# Shaping an antibody against a MoaD/ThiS family protein

Our target is a MoaD/ThiS family protein from Thermoprotei.

Target sequence: MLSSTARRKSLIEILVLPDRVKHKINTDKIKVKELVERIKGDLESLAILVNGKLVEDPDSTIEKRDKVVVIRQATGGI

Starting antibody Fv, numbered sequentially along each chain: VH: EVQLQESGPSLVKPSQTLSLTCSVTGDSSTYAYWNWIRKFPGNKLEYMGYINYRGSIYYNPSLESRISITRDTSKNQYYLQLNSVTTEDTATYFCARADVISGSEYWGQGTTLTVSS VL: QAVVTQESALTTSPGETVTLTCRSSTGAVTAGHFPNWVQEKPDHLFTGLIGGMLERVPGVPARFSGSLIGDKAALTITGAQTEDEAIYFCALSYDNNPVFGGGTKLTVL

The two are predicted to dock like this:
């Protein structure tokens, strides 16, 4: 008999652009600010898309199976 | 149309502080970066830093101990301060505005600073 | 310390296609270097052409395009015009700090 935890893993997938670096976090949820710290980023220099939608609030929650795209921005918008 | 104009002294003595103003006029959105760039004799460009619409600041690490960038949003003015200047700081100084939404980019005409005894 | 290298000078003719290149001393230029291009005309007239995401700055003529070709960033002018005679600078970012190349003087004859 399979346990419920063995049936499917829950993870948050993160793609960092333009570098195309991938991260996977095996957790039920994480805040945007904690995600940024985990990837050693700076929130002011990133645009964060969760399931294709821009998220600006650092206290917003990202949940398992969410697709996260983190876009690094050029310094000074140039 | 957005226009940027740099102003400040044209001559500063070594060890003094350079203070420059970037005055922005015309149609401008709130969401922008205001950059400082300088051009040395010999056509070498150096990126100095920015202040953005949230008040966030970036400095070129080579200048970090001497540079300060500030703003007065009510006057639409952006300020560069460079402490302890030497003759190596002789350059033409430019401000440039980059719009976050449209991607537009405007440069001032520059102001030339000479550092000399 | 990273060095960004550009051609010192190039000559083209009106109507020709010309490509300027931007090379990094650290290896291949990638999108993560945020290659960008600015034009300088006489009397310190700087115009942003191509932003760090290789997008054309609004208002810049469509004949200007930015790309990555091989290990370099490239600025292509398709159908050069006499008013394109200028100095062109690229910048590449290292640890979020933009570093400019020495500039390419383009002559259009």
């Amino acid at each position: 008999m399979l346990s419920s935890t063995a049936r499917r893993k829950s993870l948050i997938e993160i793609l960092v652009l333009p570098d195309r670096v991938k991260h996977k976090i095996n957790t039920d949820k994480i805040k945007v600010k904690e995600l940024v710290e985990r990837i050693k980023g700076d929130l002011e220099s990133l645009a964060i898309l969760v399931n294709g939608k821009l998220v600006e609030d650092p206290d917003s929650t990202i949940e398992k199976r969410d697709k996260v795209v983190v876009i690094r921005q050029a310094t000074g918008g140039i | 149309e957005v226009q940027l104009q740099e102003s400040g002294p044209s001559l500063v003595k070594p060890s003094q502080t350079l203070s420059l103003t970037c005055s922005v006029t015309g149609d401008s959105s709130t969401y922008a970066y205001w950059n400082w760039i300088r051009k040395f004799p010999g056509n070498k460009l150096e990126y100095m830093g920015y202040i953005n619409y949230r008040g966030s600041i970036y400095y070129n690490p080579s200048l970090e101990s001497r540079i300060s960038i500030t703003r007065d949003t009510s006057k639409n003015q952006y300020y560069l301060q460079l402490n302890s200047v030497t003759t190596e700081d002789t350059a033409t100084y430019f401000c440039a505005r980059a719009d976050v939404i449209s991607g537009s980019e405007y440069w001032g005409q520059g102001t030339t600073l000479t550092v000399s005894s | 310390q990273a060095v960004v290298t550009q051609e010192s000078a190039l000559t083209t003719s009106p109507g020709e296609t010309v490509t300027l290149t931007c090379r990094s001393s650290t290896g291949a230029v990638t999108a993560g270097h945020f290659p960008n291009w600015v034009q300088e005309k006489p009397d310190h007239l700087f115009t942003g052409l191509i932003g760090g995401m290789l997008e054309r700055v609004p208002g810049v003529p469509a004949r200007f395009s930015g790309s990555l070709i091989g290990d370099k960033a490239a600025l292509t002018i398709t159908g050069a015009q006499t008013e394109d005679e200028a100095i062109y600078f690229c910048a590449l970012s290292y640890d979020n700090n933009p570093v400019f190349g020495g500039g390419t003087k383009l002559t259009v004859l």

All the structures and effects we discuss are computed rather than measured, and real binding may differ.

## 1. L:Phe34→Gly

We mark the antibody's heavy and light chains H: and L:, leaving target residues unprefixed. With L:Phe34→Gly, predicted affinity is lower. This CDR-L1 ring rests against Pro18, Arg72, Gln73 and Ala74, and without it the complex cannot be placed reliably. Glycine probably leaves too little to pack against. We keep the parent sequence, our best so far, until a mutant beats it.

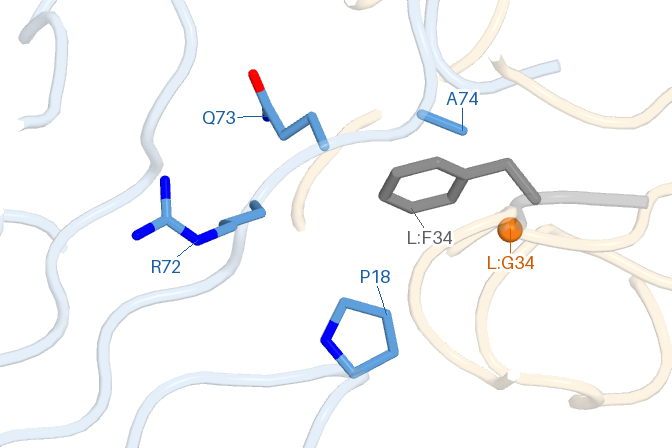
L:Phe34→Gly, old side chain in gray and new in orange, with target Pro18, Arg72, Gln73 and Ala74 in blue. Only one of the repeated predictions is pictured each time, with dashes for its possible hydrogen bonds; the discussion ignores those that don't recur across predictions.

## 2. H:Glu105→Tyr/L:Asn36→Phe/L:Gly51→Trp

Together, H:Glu105→Tyr/L:Asn36→Phe/L:Gly51→Trp lower predicted affinity. The original residues all meet the target's terminal Ile78, L:Gly51 only faintly. The mutant's placement is uncertain; perhaps the rings overcrowd that space.

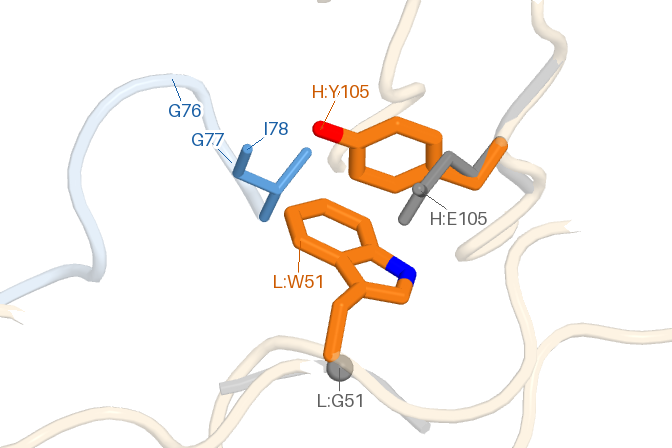
H:Glu105→Tyr/L:Gly51→Trp overlaid on the parent pose, near Gly76, Gly77 and Ile78.

## 3. H:Tyr33→Gln

Predicted affinity is much lower for H:Tyr33→Gln. The CDR-H1 tyrosine lies against Gly76, whereas glutamine yields no dependable arrangement. A target glycine exposes its backbone, which a flat ring plausibly covers better than a flexible amide.

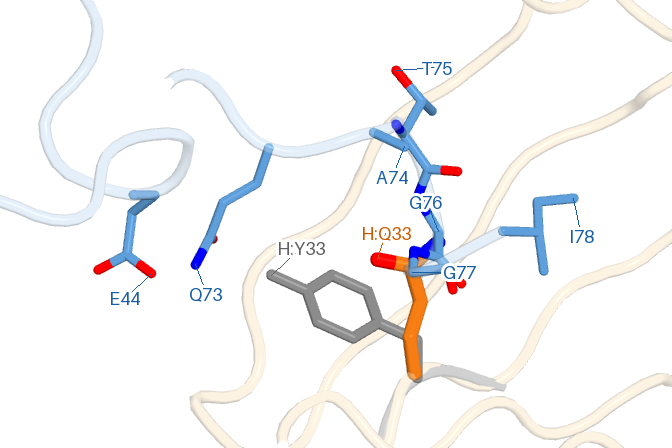
H:Tyr33→Gln overlaid on the parent pose, with Glu44 and Gln73 through Ile78.

## 4. L:Pro98→Asp

L:Pro98→Asp sends predicted affinity far lower. The CDR-L3 proline touches Thr75, and with aspartate the docking becomes unclear. Burying a negative charge beside the target's tail may be costly.

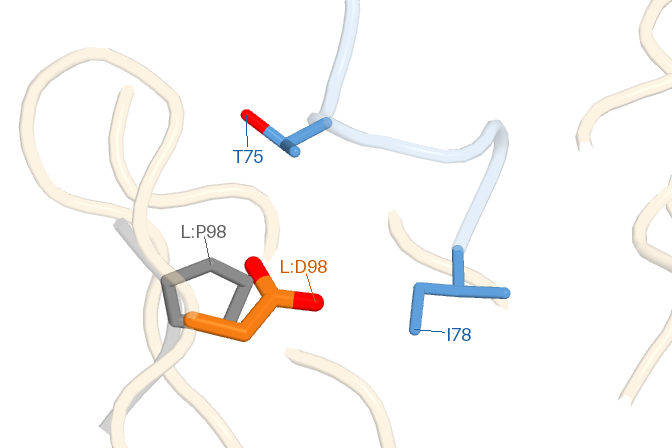
L:Pro98→Asp overlaid on the parent pose, beside Thr75 and Ile78.

## 5. H:Tyr58→Asn/H:Ala98→Leu/L:Ala31→Met

For H:Tyr58→Asn/H:Ala98→Leu/L:Ala31→Met, we see much lower predicted affinity. The original residues contact Thr75, Gly77 and Pro18, respectively. Removing a ring or crowding the alanine sites could be responsible, but we have no trustworthy structure and cannot separate the mutations.

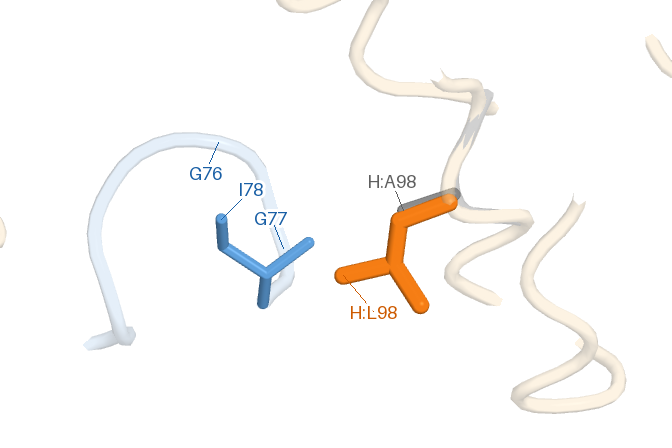
H:Ala98→Leu overlaid on the parent pose, near Gly76, Gly77 and Ile78.

## 6. L:Phe34→Ile

With L:Phe34→Ile, predicted affinity is higher. Of the ring's contacts, isoleucine keeps only Ala74, while H:Val100 in CDR-H3 now meets Gln73. A smaller side chain may let the tail settle differently while offering support that glycine cannot. This becomes the parent sequence.

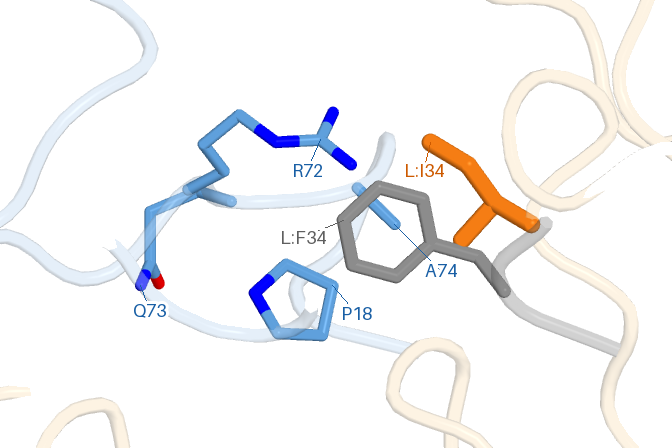
L:Phe34→Ile with Pro18, Arg72, Gln73 and Ala74.

## 7. L:Tyr94→Gln

L:Tyr94→Gln leaves predicted affinity essentially unchanged. Neither residue at this CDR-L3 position touches the target consistently, which probably explains the tolerance. We keep tyrosine.

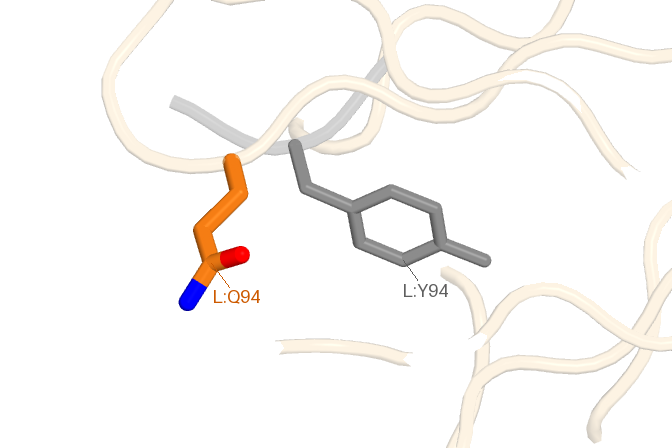
L:Tyr94→Gln, with no target residue close enough to draw.

## 8. L:Gly32→Arg

Predicted affinity is lower with L:Gly32→Arg. Glycine has no lasting contact here in CDR-L1. Arginine forms a salt bridge with Asp19 but also approaches the positive Arg72, and H:Ile101 loses its packing against Leu49. Repulsion and lost packing may outweigh the bridge.

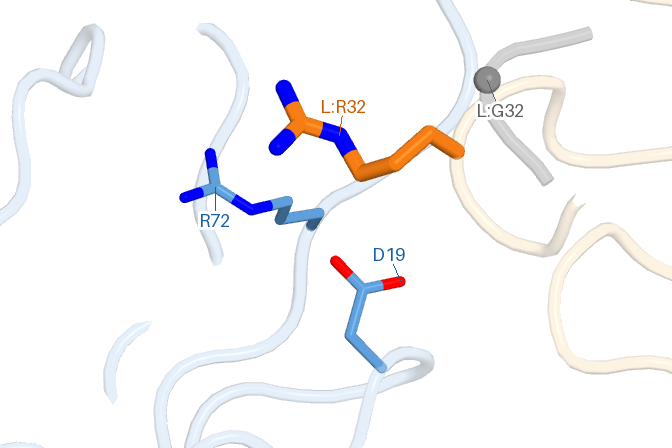
L:Gly32→Arg beside Asp19 and Arg72.

## 9. H:Ser56→Arg/H:Ile101→Leu/L:Met53→Trp

The mutant H:Ser56→Arg/H:Ile101→Leu/L:Met53→Trp has far lower predicted affinity. In the parent sequence, the serine hydrogen-bonds to Glu44, the isoleucine covers Leu49 and Leu54, and the methionine touches Pro18. No convincing complex emerges afterward. Arginine might seem a natural partner for Glu44, but any of these changes in shape could spoil the fit.

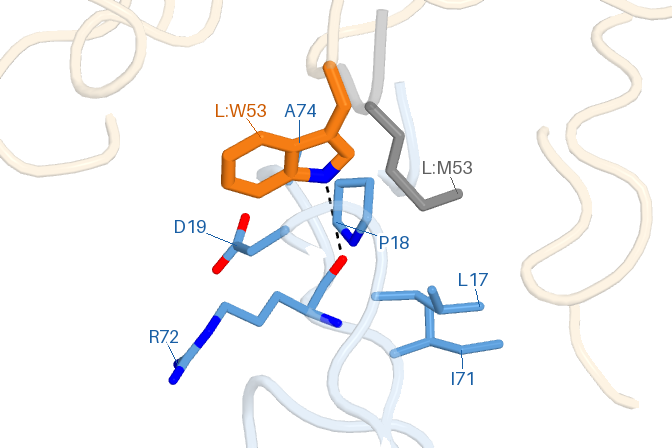
L:Met53→Trp among Leu17, Pro18, Asp19, Ile71, Arg72 and Ala74.

## 10. L:Gly52→Ala

L:Gly52→Ala lowers predicted affinity. A backbone hydrogen bond from CDR-L2 to Ile78 gives way to a glancing contact with Gln73, and the complex shifts. H:Asn35 gains packing on Ile78, but H:Tyr33 loses Gly77 and H:Ile101 loses Leu49, among other exchanges. Even a methyl group may be too much here.

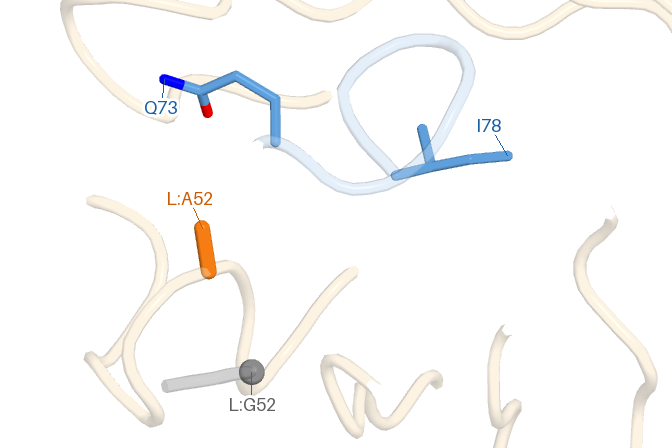
L:Gly52→Ala with Gln73 and Ile78.

## 11. H:Tyr53→Met

After H:Tyr53→Met, predicted affinity is much lower. The CDR-H2 ring leans on Glu56, and methionine leaves the binding geometry unresolved. A broad, rigid surface seems to matter here.

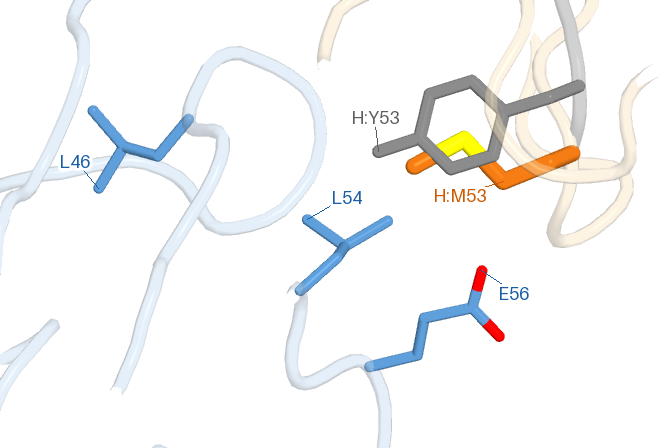
H:Tyr53→Met near Leu46, Leu54 and Glu56.

## 12. H:Tyr31→Phe/H:Arg54→Tyr/H:Ile101→Thr

Combining H:Tyr31→Phe/H:Arg54→Tyr/H:Ile101→Thr gives far lower predicted affinity. Beforehand, H:Tyr31 meets Leu54, H:Ile101 meets Leu49 and Leu54, and H:Arg54 grazes Leu43, Glu44, Leu46 and Glu56. The mutant has no reliable placement. It gives up a hydroxyl, a positive charge near acidic residues and some hydrophobic surface, any of which could matter.

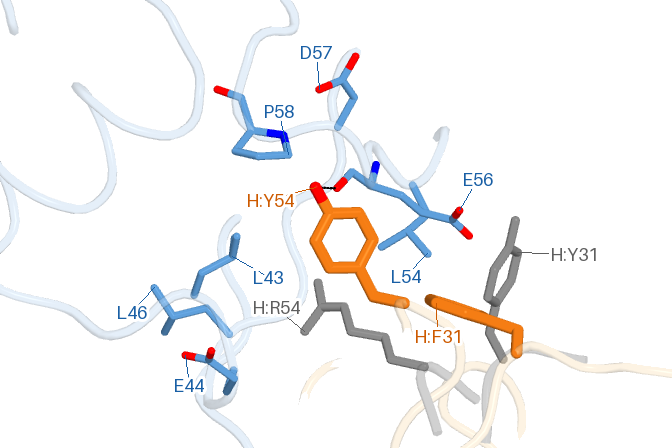
H:Tyr31→Phe/H:Arg54→Tyr with target residues including Leu43, Glu44, Leu46, Leu54 and Glu56.

## 13. H:Tyr31→Val

Predicted affinity is much lower for H:Tyr31→Val. The CDR-H1 tyrosine rests on Leu54, while valine leaves the docking in doubt. Although hydrophobic, valine is short and branched, so it probably lacks the reach.

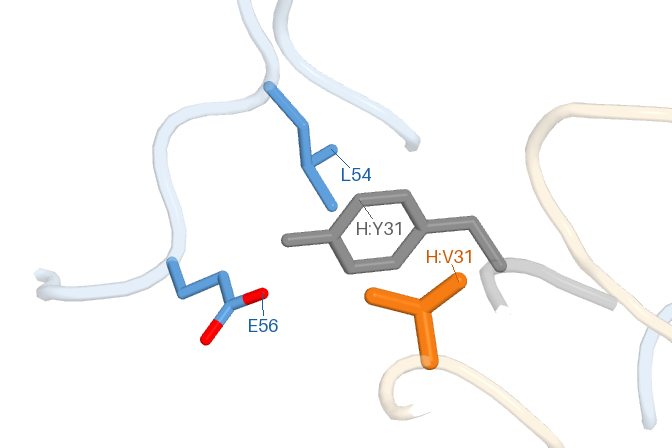
H:Tyr31→Val beside Leu54 and Glu56.

## 14. L:Ile34→His

L:Ile34→His brings higher predicted affinity. Histidine packs against Ala74 just as isoleucine does, so the local contact does not explain the gain. A new hydrogen bond from H:Tyr33 to Gln73 may contribute. We carry histidine forward.

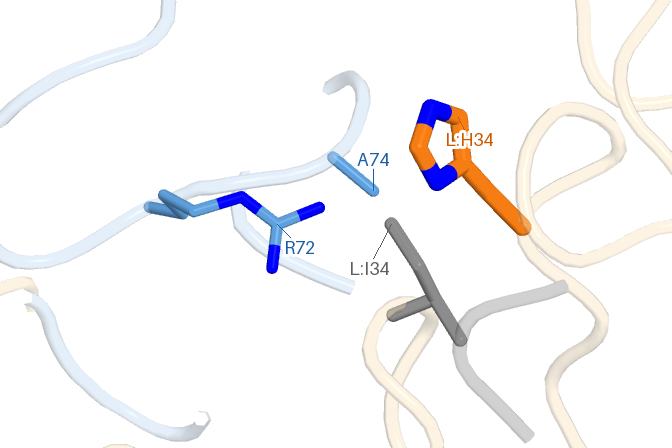
L:Ile34→His with Arg72 and Ala74.

## 15. L:Gly32→Arg

On this parent sequence, L:Gly32→Arg makes predicted affinity far lower. Where glycine has no steady partner, arginine again bridges to Asp19 and now presses against the like-charged Arg72. H:Arg54 gains a salt bridge with Glu56, but H:Val100 loses its backbone bond to Gln73, H:Ile101 leaves Leu54 and L:Met53 leaves Ala74. The salt bridges apparently cannot pay for that disturbance.

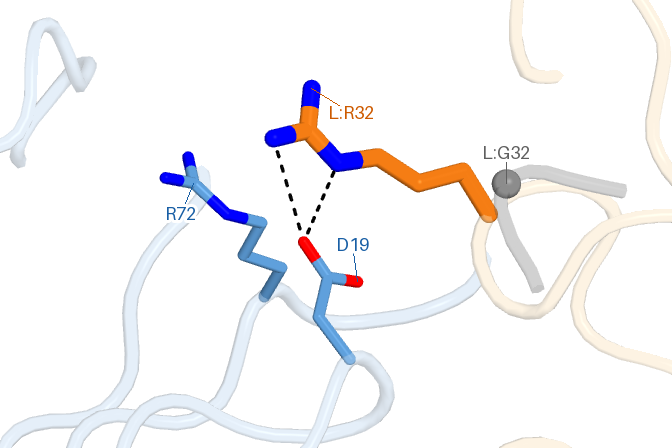
L:Gly32→Arg near Asp19 and Arg72, with the parent overlaid on the new pose.

## 16. H:Glu105→Val/L:Gly32→Arg/L:Pro98→Thr

With H:Glu105→Val/L:Gly32→Arg/L:Pro98→Thr, predicted affinity is higher, and all three mutations join the parent sequence. The complex rearranges. Where proline touches Thr75, L:Thr98 instead hydrogen-bonds to the backbone of Gly76 and Gly77; threonine offers a hydroxyl and a backbone NH, both absent from proline.

H:Val105 gives up glutamate's contact with Ile78, which H:Asn35 now packs against and hydrogen-bonds. H:Tyr33 leaves Gly76 and Gly77 and trades its Gln73 hydrogen bond for packing. L:Arg32, unlike glycine, lies against Asp19 and Arg72, still close to a like charge. A better grip on the tail is a plausible explanation, but we cannot credit any single mutation.

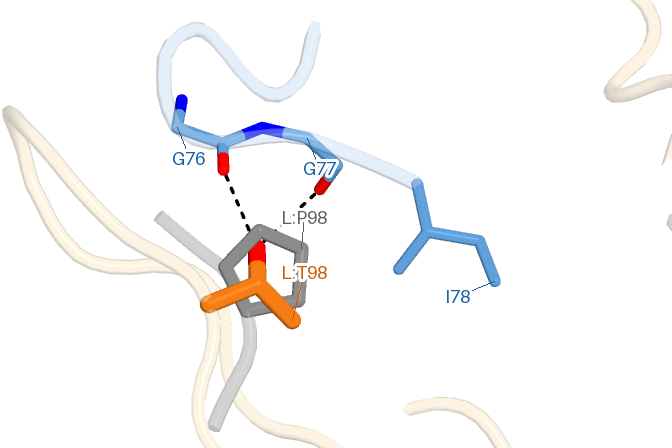
L:Pro98→Thr with Gly76, Gly77 and Ile78, the parent overlaid on the new pose.

## 17. H:Val105→Tyr

H:Val105→Tyr gives much lower predicted affinity. Unlike valine, this CDR-H3 tyrosine reaches Ile78, and H:Tyr33 and H:Tyr50 gain packing along the tail. However, H:Asn35 loses its hydrogen bond to the Ile78 backbone, H:Tyr31 loses its bond to Glu56, and H:Tyr47 leaves Gly77. The added bulk may displace more valuable interactions, and we keep valine.

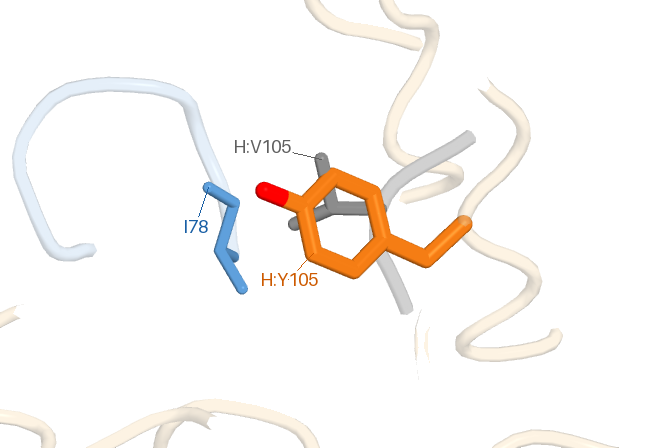
H:Val105→Tyr beside Ile78.

## What the target asks of a binder

Our best design is mutant 16, with far higher predicted affinity than the start and a confidently modelled interface. It carries H:Glu105→Val/L:Gly32→Arg/L:Phe34→His/L:Pro98→Thr.

Final sequence: VH: EVQLQESGPSLVKPSQTLSLTCSVTGDSSTYAYWNWIRKFPGNKLEYMGYINYRGSIYYNPSLESRISITRDTSKNQYYLQLNSVTTEDTATYFCARADVISGSVYWGQGTTLTVSS VL: QAVVTQESALTTSPGETVTLTCRSSTGAVTARHHPNWVQEKPDHLFTGLIGGMLERVPGVPARFSGSLIGDKAALTITGAQTEDEAIYFCALSYDNNTVFGGGTKLTVL

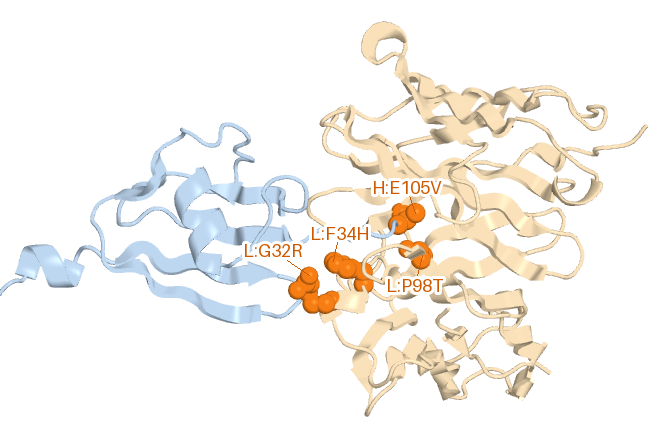
The final complex, target pale blue and antibody pale orange, with side chains changed from the start as orange spheres.

The predictions favor holding the target's tail, Gln73 to Ile78, largely by its backbone. Neutral polar residues at H:Asn35, L:Ser93 and L:Thr98 supply hydrogen bonds, while H:Tyr33, H:Tyr47, H:Tyr50 and H:Tyr58 supply aromatic walls. Beside Ala74, L:His34 fares best of the residues tried.

On the target's body, they favor hydrophobic H:Ile101 against Leu49 and Ile71, and L:Met53 against Leu17, Pro18 and Ile71. They also favor keeping the rings of H:Tyr31 and H:Tyr53, with polar H:Arg54 and H:Ser56 bonding around Glu44.

They disfavor stripping the side chain at L:34, enlarging L:Gly52, or placing aspartate at L:98 or tyrosine at H:105. L:Arg32 deserves caution, since it lowers predicted affinity alone and is retained only in combination. Here, a new contact appears worthwhile only if it repays whatever it displaces.